Recognition of a bacterial acetyltransferase by a nanobody

A single tryptophan occurs in the target, a bacterial acetyltransferase sequence that may represent just one domain. It lies in a helix at the binding site, among nonpolar side chains and several charged ones.

Target sequence: MYLKHTTSSDLIEILNIKELIDPSRGSITGRSHVGEEMQEPASFQKRELIFPSGEMLPQCWIDPDYKKKM

The starting binder is a 125-residue nanobody: EVQLVESGGGVVQPGGSLRLSCAASGFTSSYSVDYWYRQAAGIERELIAAIIFGRYTYYVDSVKGRFTISRDNSENTMYLQMNSLRAEDTGLYYCAREELVLVGGELVRADNDSWGQGTLVTVSS

Modelled complex:
């Protein structure tokens, strides 16, 4: 699965979806793909990630207090 | 009432194939994250695949290239196509669904997450 990094425009391969869906985690472990080269795993901030089609990540994956806004 | 019902489990030989189904009812949103988990005896449940909004697919390395998750939105049914099955794939397979809703332009949980009861897959020669 790939997300788009808004600051670099690179595609980021998601290595652990449990990090992505957990609102207590502000970052995920991913692998940047620059052209056809595979990079080393690195940490990426969730607020800098979007779906490739441009959708924002669900708030329930980013904000541990999202229920207070309901 | 929200329900998930798994089906399609059974006994197969190594190298065989099975297609699991997860029928969902009682959900009201088009936004969901759907999961397949499996549990071998004496081990915690393991997430193996996910499909986000019926579109973005995720697989753990142990099933990548062998399993395919998909969703038929018209029938509100999720599938797991399992090919090249191995003995280590034996276990109870559960589907789960996290429903999301738009509130003020943001996707949030609808607080109606659900699990199925499981379907048994046995891979044995």
């Amino acid at each position: 699965m790939y997300l788009k990094h808004t600051t670099s425009s690179d595609l980021i391969e998601i290595l652990n979806i449990k990090e992505l869906i957990d609102p207590s985690r502000g970052s995920i472990t991913g692998r940047s793909h620059v052209g056809e080269e595979m990079q080393e795993p690195a940490s990426f901030q969730k607020r800098e990630l979007i779906f490739p089609s441009g959708e924002m990540l669900p708030q329930c994956w980013i904000d541990p207090d999202y229920k207070k806004k309901m | 009432e929200v329900q998930l019902v798994e089906s399609g489990g059974g006994v197969v030989q190594p190298g065989g194939s099975l297609r699991l189904s997860c029928a969902a009812s009682g959900f009201t949103s088009s936004y969901s994250v759907d999961y397949w988990y499996r549990q071998a005896a004496g081990i915690e449940r393991e997430l193996i695949a996910a499909i986000i909004f019926g579109r973005y697919t995720y697989y753990v390395d142990s099933v990548k290239g062998r399993f395919t998750i998909s969703r038929d939105n018209s029938e509100n049914t999720m599938y797991l196509q399992m090919n090249s099955l191995r003995a280590e794939d034996t276990g109870l397979y559960y589907c789960a669904r996290e429903e999301l809703v738009l509130v003020g332009g943001e996707l949030v949980r609808a607080d109606n997450d659900s699990w199925g009861q499981g379907t048994l897959v046995t891979v044995s020669s």

All structures and binding outcomes here are computed predictions, not laboratory measurements. Numbering runs sequentially along each chain rather than by an antibody scheme. Every swap is made in the binder, on the best design so far, called the baseline.

1. In p.Ile52Trp/p.Asp111Trp, tryptophans replace a CDR2 isoleucine that touches target Met1, Phe51 and Trp61, and a CDR3 aspartate salt-bridged to target Lys67. The mutant is predicted to underperform the baseline by a wide margin. No reliable bound structure emerges. Crowding and loss of the charge pair are both plausible causes.

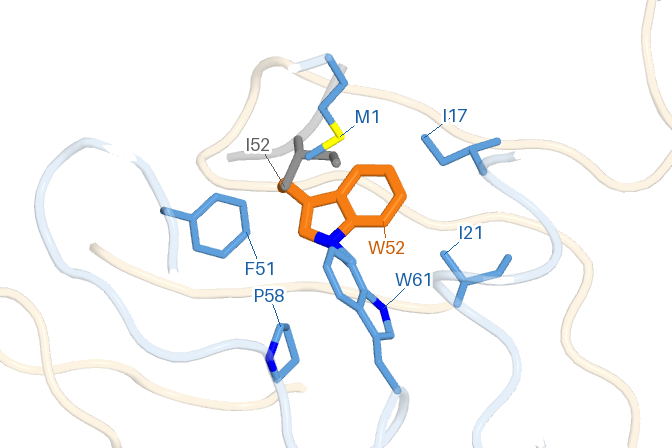
The p.Ile52Trp swap, with the old side chain gray, the new one orange, and target residues including Met1, Phe51 and Trp61 blue. Only one of the repeated predictions is pictured each time, with dashes for its possible hydrogen bonds; the discussion ignores those that don't recur across predictions.

2. The pair p.Glu106Ser/p.Arg109Met alters CDR3, where the glutamate meets target Gln59 and the arginine lies against target Cys60 and Tyr66. Carrying both, the binder is impaired in predicted binding. Its placement is uncertain, and neither swap can be singled out.

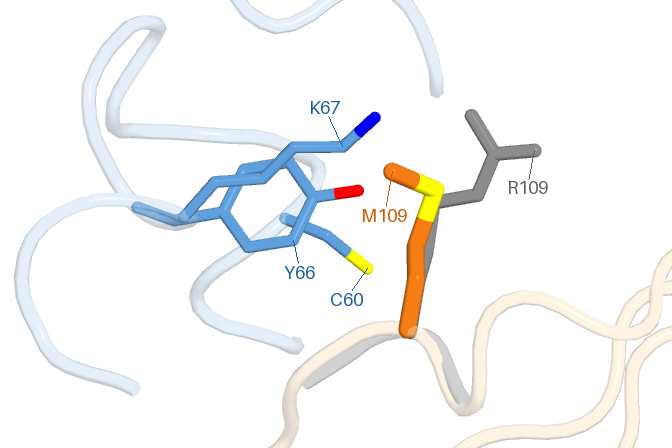
The p.Arg109Met swap, overlaid on the baseline pose beside target Cys60, Tyr66 and Lys67.

3. With p.Phe53Asp, an acid replaces the CDR2 ring that rests on target Phe51. The swap makes predicted binding much weaker. New contacts cannot be assigned, but a small, strongly hydrated carboxylate is probably a poor partner for a phenyl ring.

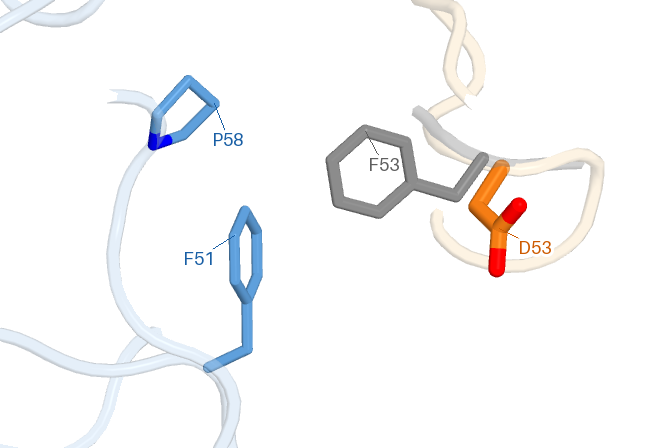
The p.Phe53Asp swap, overlaid on the baseline pose near target Phe51 and Pro58.

4. The swap p.Tyr56Pro removes a CDR2 tyrosine that contacts target Met1, Phe51 and Pro52 and hydrogen-bonds to target Ser53 and Glu55. In short, much worse binding is expected. The mutant finds no dependable pose. Proline lacks the broad aromatic face and may also distort the loop.

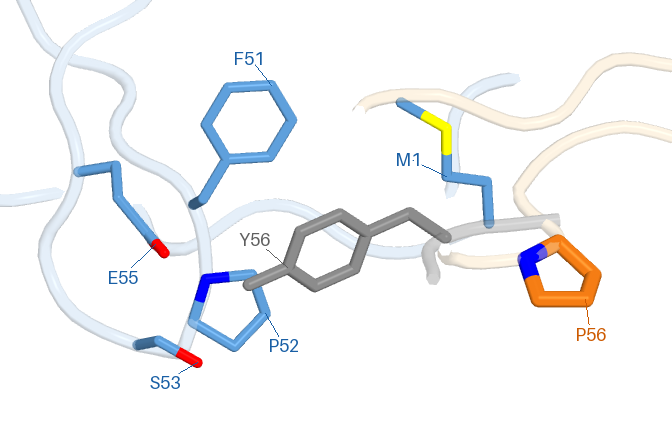
The p.Tyr56Pro swap on the baseline pose, with target Met1, Phe51, Pro52, Ser53 and Glu55.

5. In p.Leu107Asn, an amide replaces a CDR3 leucine that leans on target Pro58 and shares a backbone hydrogen bond with target Gln59. The modelled mutant underperforms the baseline. Its contacts are unresolved, though a polar group plausibly covers the proline ring less well.

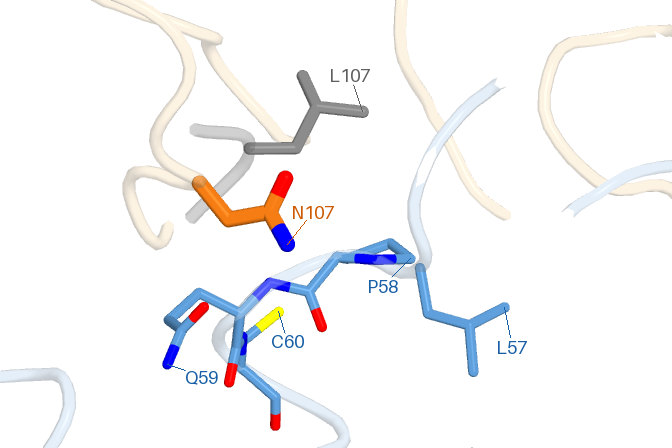
The p.Leu107Asn swap on the baseline pose, near target Pro58 and Gln59.

6. The pair p.Phe53Tyr/p.Tyr56Phe adds a hydroxyl to one ring touching target Phe51 and removes it from another, whose residue hydrogen-bonds to target Ser53 and Glu55. So altered, the binder has poorer predicted binding than the baseline. No trustworthy pose results. Keeping both rings is evidently not enough, although either swap could be responsible.

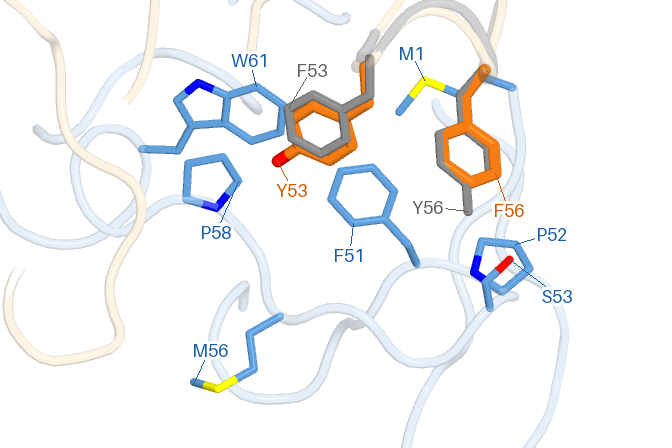
The p.Phe53Tyr/p.Tyr56Phe swaps on the baseline pose, with target Phe51, Pro52, Ser53 and Trp61.

7. With p.Tyr56Arg, a flexible cation replaces the tyrosine that covers target Phe51 and Pro52 and bonds to target Glu55. This makes computed binding far weaker. The complex is poorly defined, and any attraction to the glutamate apparently fails to repay the loss of the ring.

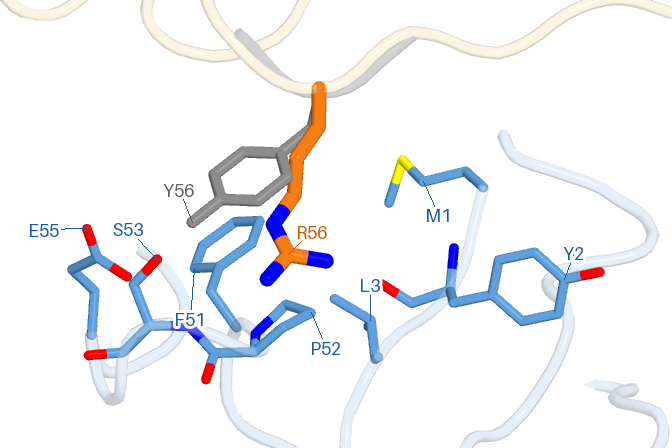
The p.Tyr56Arg swap, superimposed on the baseline pose by target Phe51, Pro52 and Glu55.

8. The swap p.Leu107Gly deletes the side chain lying on target Pro58. The forecast, briefly, is worse binding. No firm pose is found. Glycine can still form backbone hydrogen bonds, as asparagine can, so the two results suggest that leucine's nonpolar bulk matters.

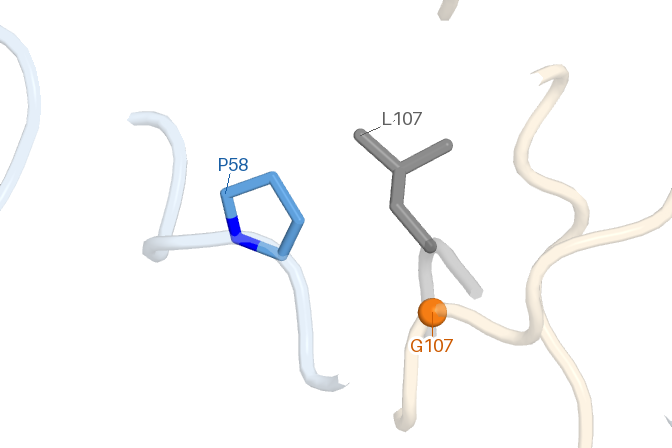
The p.Leu107Gly swap beside target Pro58.

9. In p.Ile52Phe/p.Leu107Trp, aromatics replace the isoleucine against target Met1, Phe51 and Trp61 and the leucine against target Pro58. The mutant is predicted to fall short of the baseline. It cannot be placed with confidence, and at least one position may prefer a compact, branched shape to a larger ring.

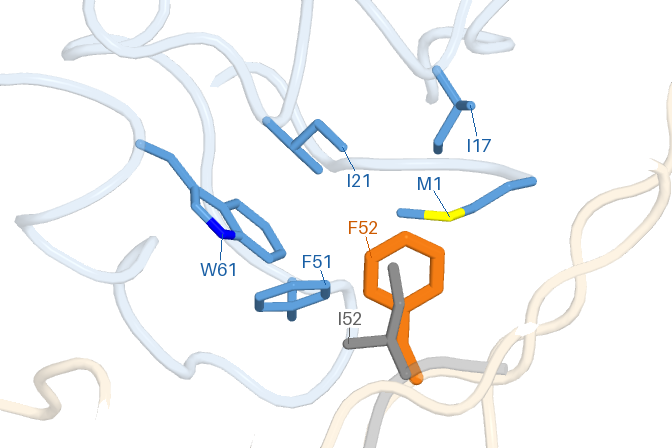
The p.Ile52Phe swap among target Met1, Ile17, Ile21, Phe51 and Trp61.

10. With p.Tyr56Ala, a methyl group replaces the side chain spanning target Met1, Phe51 and Pro52. Carrying it, the binder is severely impaired in modelled binding. Its contacts are unknown, but alanine is unlikely to clash, so the loss probably reflects what the tyrosine supplies.

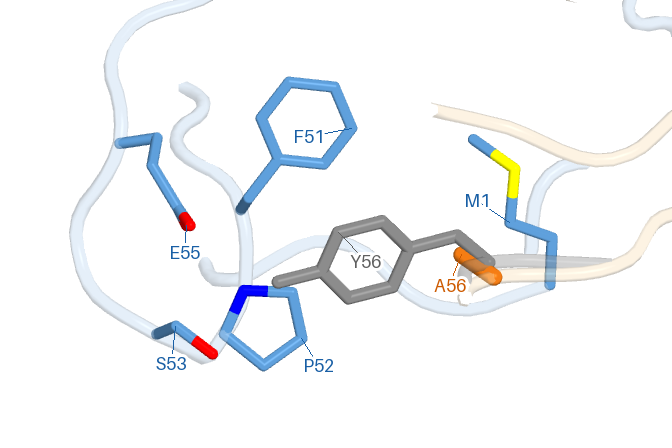
The p.Tyr56Ala swap on the baseline pose, facing target Met1, Phe51 and Pro52.

11. The swap p.Thr57Val exchanges a hydroxyl for a methyl in a CDR2 residue that only grazes target Met1. It leaves predicted binding about the same, and the baseline stands. Valine makes equally slight contact, suggesting that this side chain contributes little.

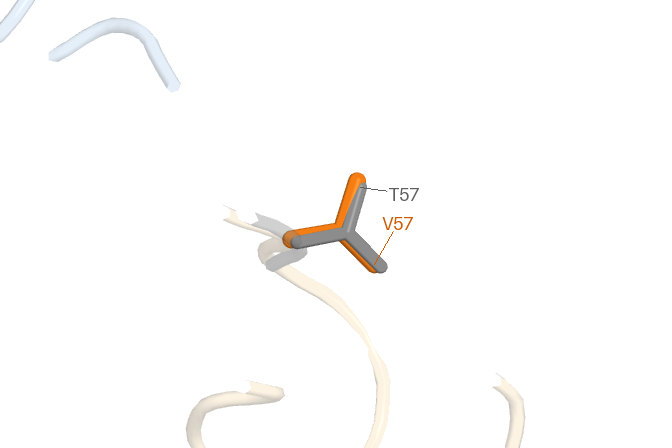
The p.Thr57Val swap, with no target residue near enough to draw.

12. In p.Tyr56Leu, a branched hydrocarbon replaces the ring on target Met1, Phe51 and Pro52. Put briefly, far worse binding is expected. No convincing pose appears. Hydrophobicity alone seems insufficient here without a broad, flat surface.

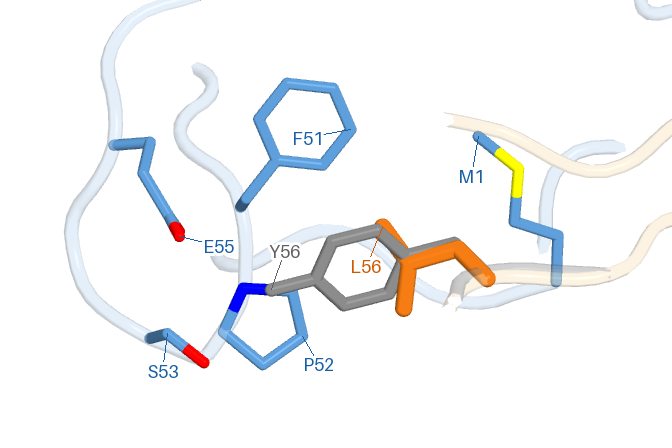
The p.Tyr56Leu swap, overlaid on the baseline pose with target Met1, Phe51 and Pro52.

13. The pair p.Phe53Glu/p.Tyr58Phe changes the phenylalanine on target Phe51 and a CDR2 tyrosine against target Met1 and Ile17. The mutant greatly underperforms the baseline in the prediction. Its binding mode is unclear. The result echoes aspartate at binder position 53 and casts suspicion on the acid, though the second swap may contribute.

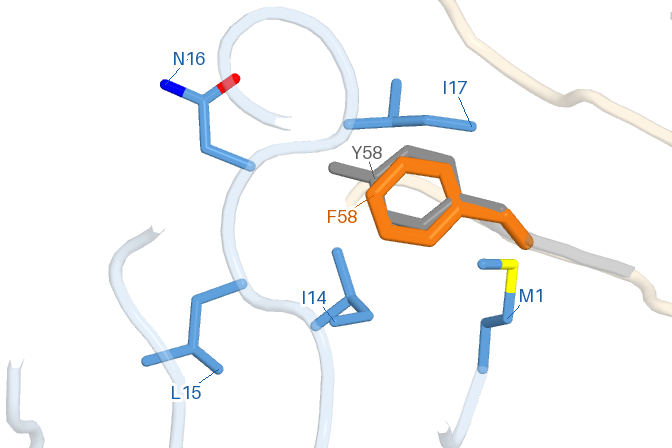
The p.Tyr58Phe swap on the baseline pose, near target Met1, Ile14 and Ile17.

14. With p.Tyr58Trp, an indole replaces the phenol touching target Met1 and Ile17. Bearing it, the binder is improved in predicted binding and becomes the baseline. The tryptophan keeps both contacts, reaches target Leu15 and hydrogen-bonds to the backbone of target Ile14. Binder Tyr37 also gains a hydrogen bond to target Lys18. Indole probably suits this patch because it combines a wider packing surface with an NH donor.

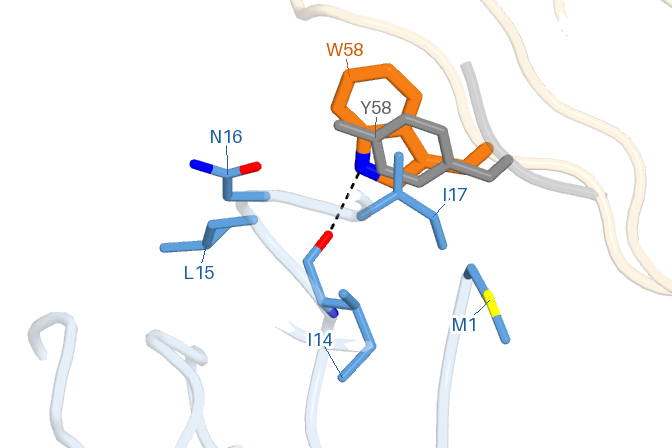
The p.Tyr58Trp swap with target Met1, Ile14, Leu15, Asn16 and Ile17.

15. The swap p.Arg109Thr replaces an arginine that, in this baseline, hydrogen-bonds to the backbone of target Ile21 and lies along target Cys60 and Tyr66. It makes modelled binding weaker. Threonine retains only the Tyr66 contact. Binder Phe53 also loses its packing against target Trp61, as does binder Trp58 against target Leu15. Arginine's length and polar tip together seem to span a gap that threonine cannot.

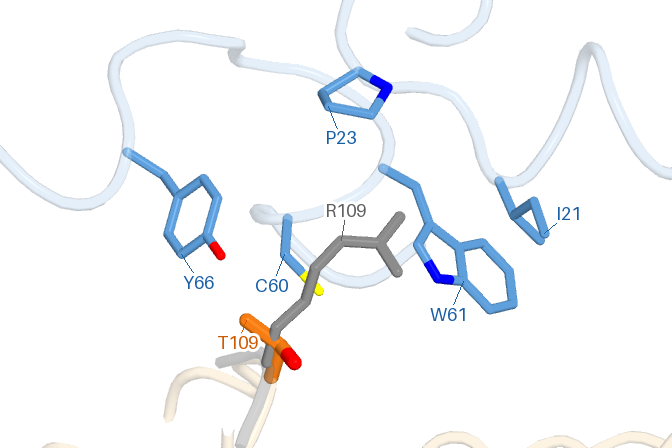
The p.Arg109Thr swap near target Ile21, Cys60 and Tyr66.

16. In p.Val33Met/p.Tyr56Trp, the outgoing CDR1 valine just brushes target Trp61, while the tyrosine contacts target Met1 and Phe51 and hydrogen-bonds to target Ser53. In sum, better binding is predicted, and both swaps join the baseline. The methionine settles against target Ile21 and Trp61, and the tryptophan covers target Met1, Phe51, Pro52 and Ser53, although binder Arg109 gives up its packing with target Tyr66. Fuller nonpolar contact is a likely reason, but the credit cannot be divided between the swaps.

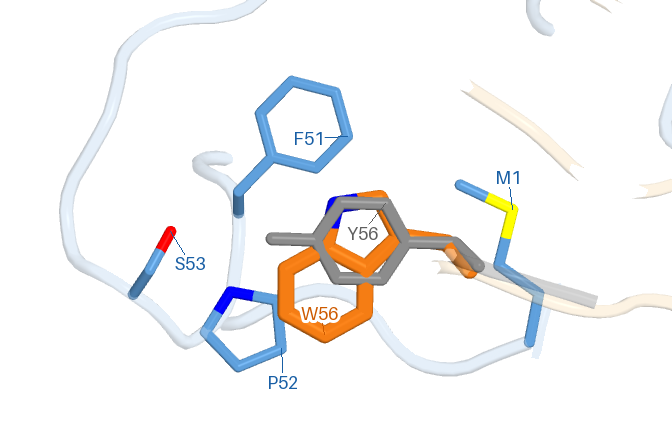
The p.Tyr56Trp swap with target Met1, Phe51, Pro52 and Ser53.

17. The pair p.Phe53Trp/p.Glu106Asn replaces a phenylalanine now touching target Phe51, Pro58 and Trp61, and a glutamate that skims target Gln59. The mutant is computed to underperform the baseline. The tryptophan keeps target Phe51 and Pro58 but loses Trp61, while the asparagine scarcely reaches target Met70. The larger ring may fit less well, though its effect is not isolated.

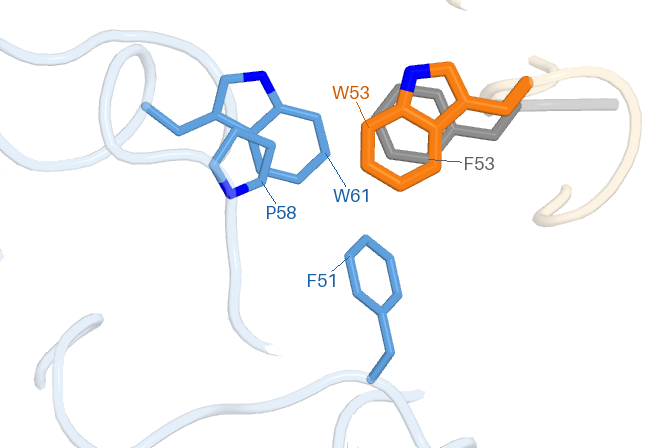
The p.Phe53Trp swap beside target Phe51, Pro58 and Trp61.

The best design overall is mutant 16, which carries p.Val33Met/p.Tyr56Trp/p.Tyr58Trp. It is predicted to bind far better than the starting nanobody, and its interface is modelled with moderate confidence.

Final sequence: EVQLVESGGGVVQPGGSLRLSCAASGFTSSYSMDYWYRQAAGIERELIAAIIFGRWTWYVDSVKGRFTISRDNSENTMYLQMNSLRAEDTGLYYCAREELVLVGGELVRADNDSWGQGTLVTVSS

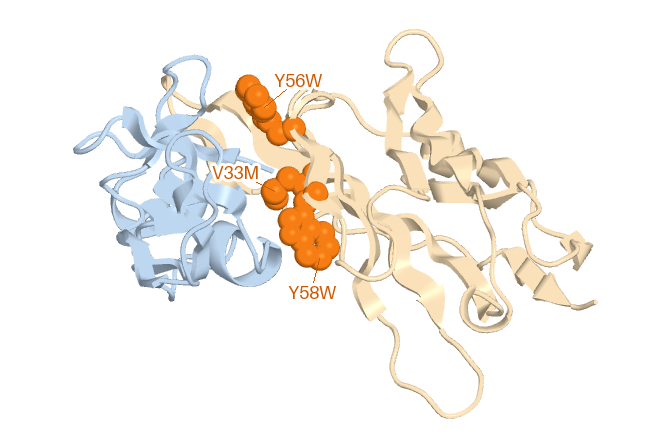
The whole final complex, with the target pale blue, the binder pale orange, and the side chains of p.Val33Met/p.Tyr56Trp/p.Tyr58Trp as orange spheres.

For this target, the predictions favor a binder with an aromatic CDR2. Position 56 calls for a broad ring over target Met1, Phe51 and Pro52. Tyrosine serves, and the best result pairs tryptophan there with binder Met33, which reaches target Ile21 and Trp61. Tryptophan at position 58, the one gain traced to a single swap, combines packing with a hydrogen bond to the target backbone. Binder Ile52 and Phe53 complete the nonpolar face at target Trp61, and every mutant that enlarges either fares worse, though always alongside another swap.

In CDR3, the predictions favor leucine at 107 against target Pro58, and arginine at 109 reaching the backbone of target Ile21. The best design also keeps salt bridges from binder Lys64 to target Glu13 and from binder Asp111 to target Lys67, although neither is tested alone. Binder position 57 accepts threonine or valine. The changes to avoid, by these predictions, are an acid at 53, a nonaromatic residue at 56, a polar or absent side chain at 107, and a short one at 109.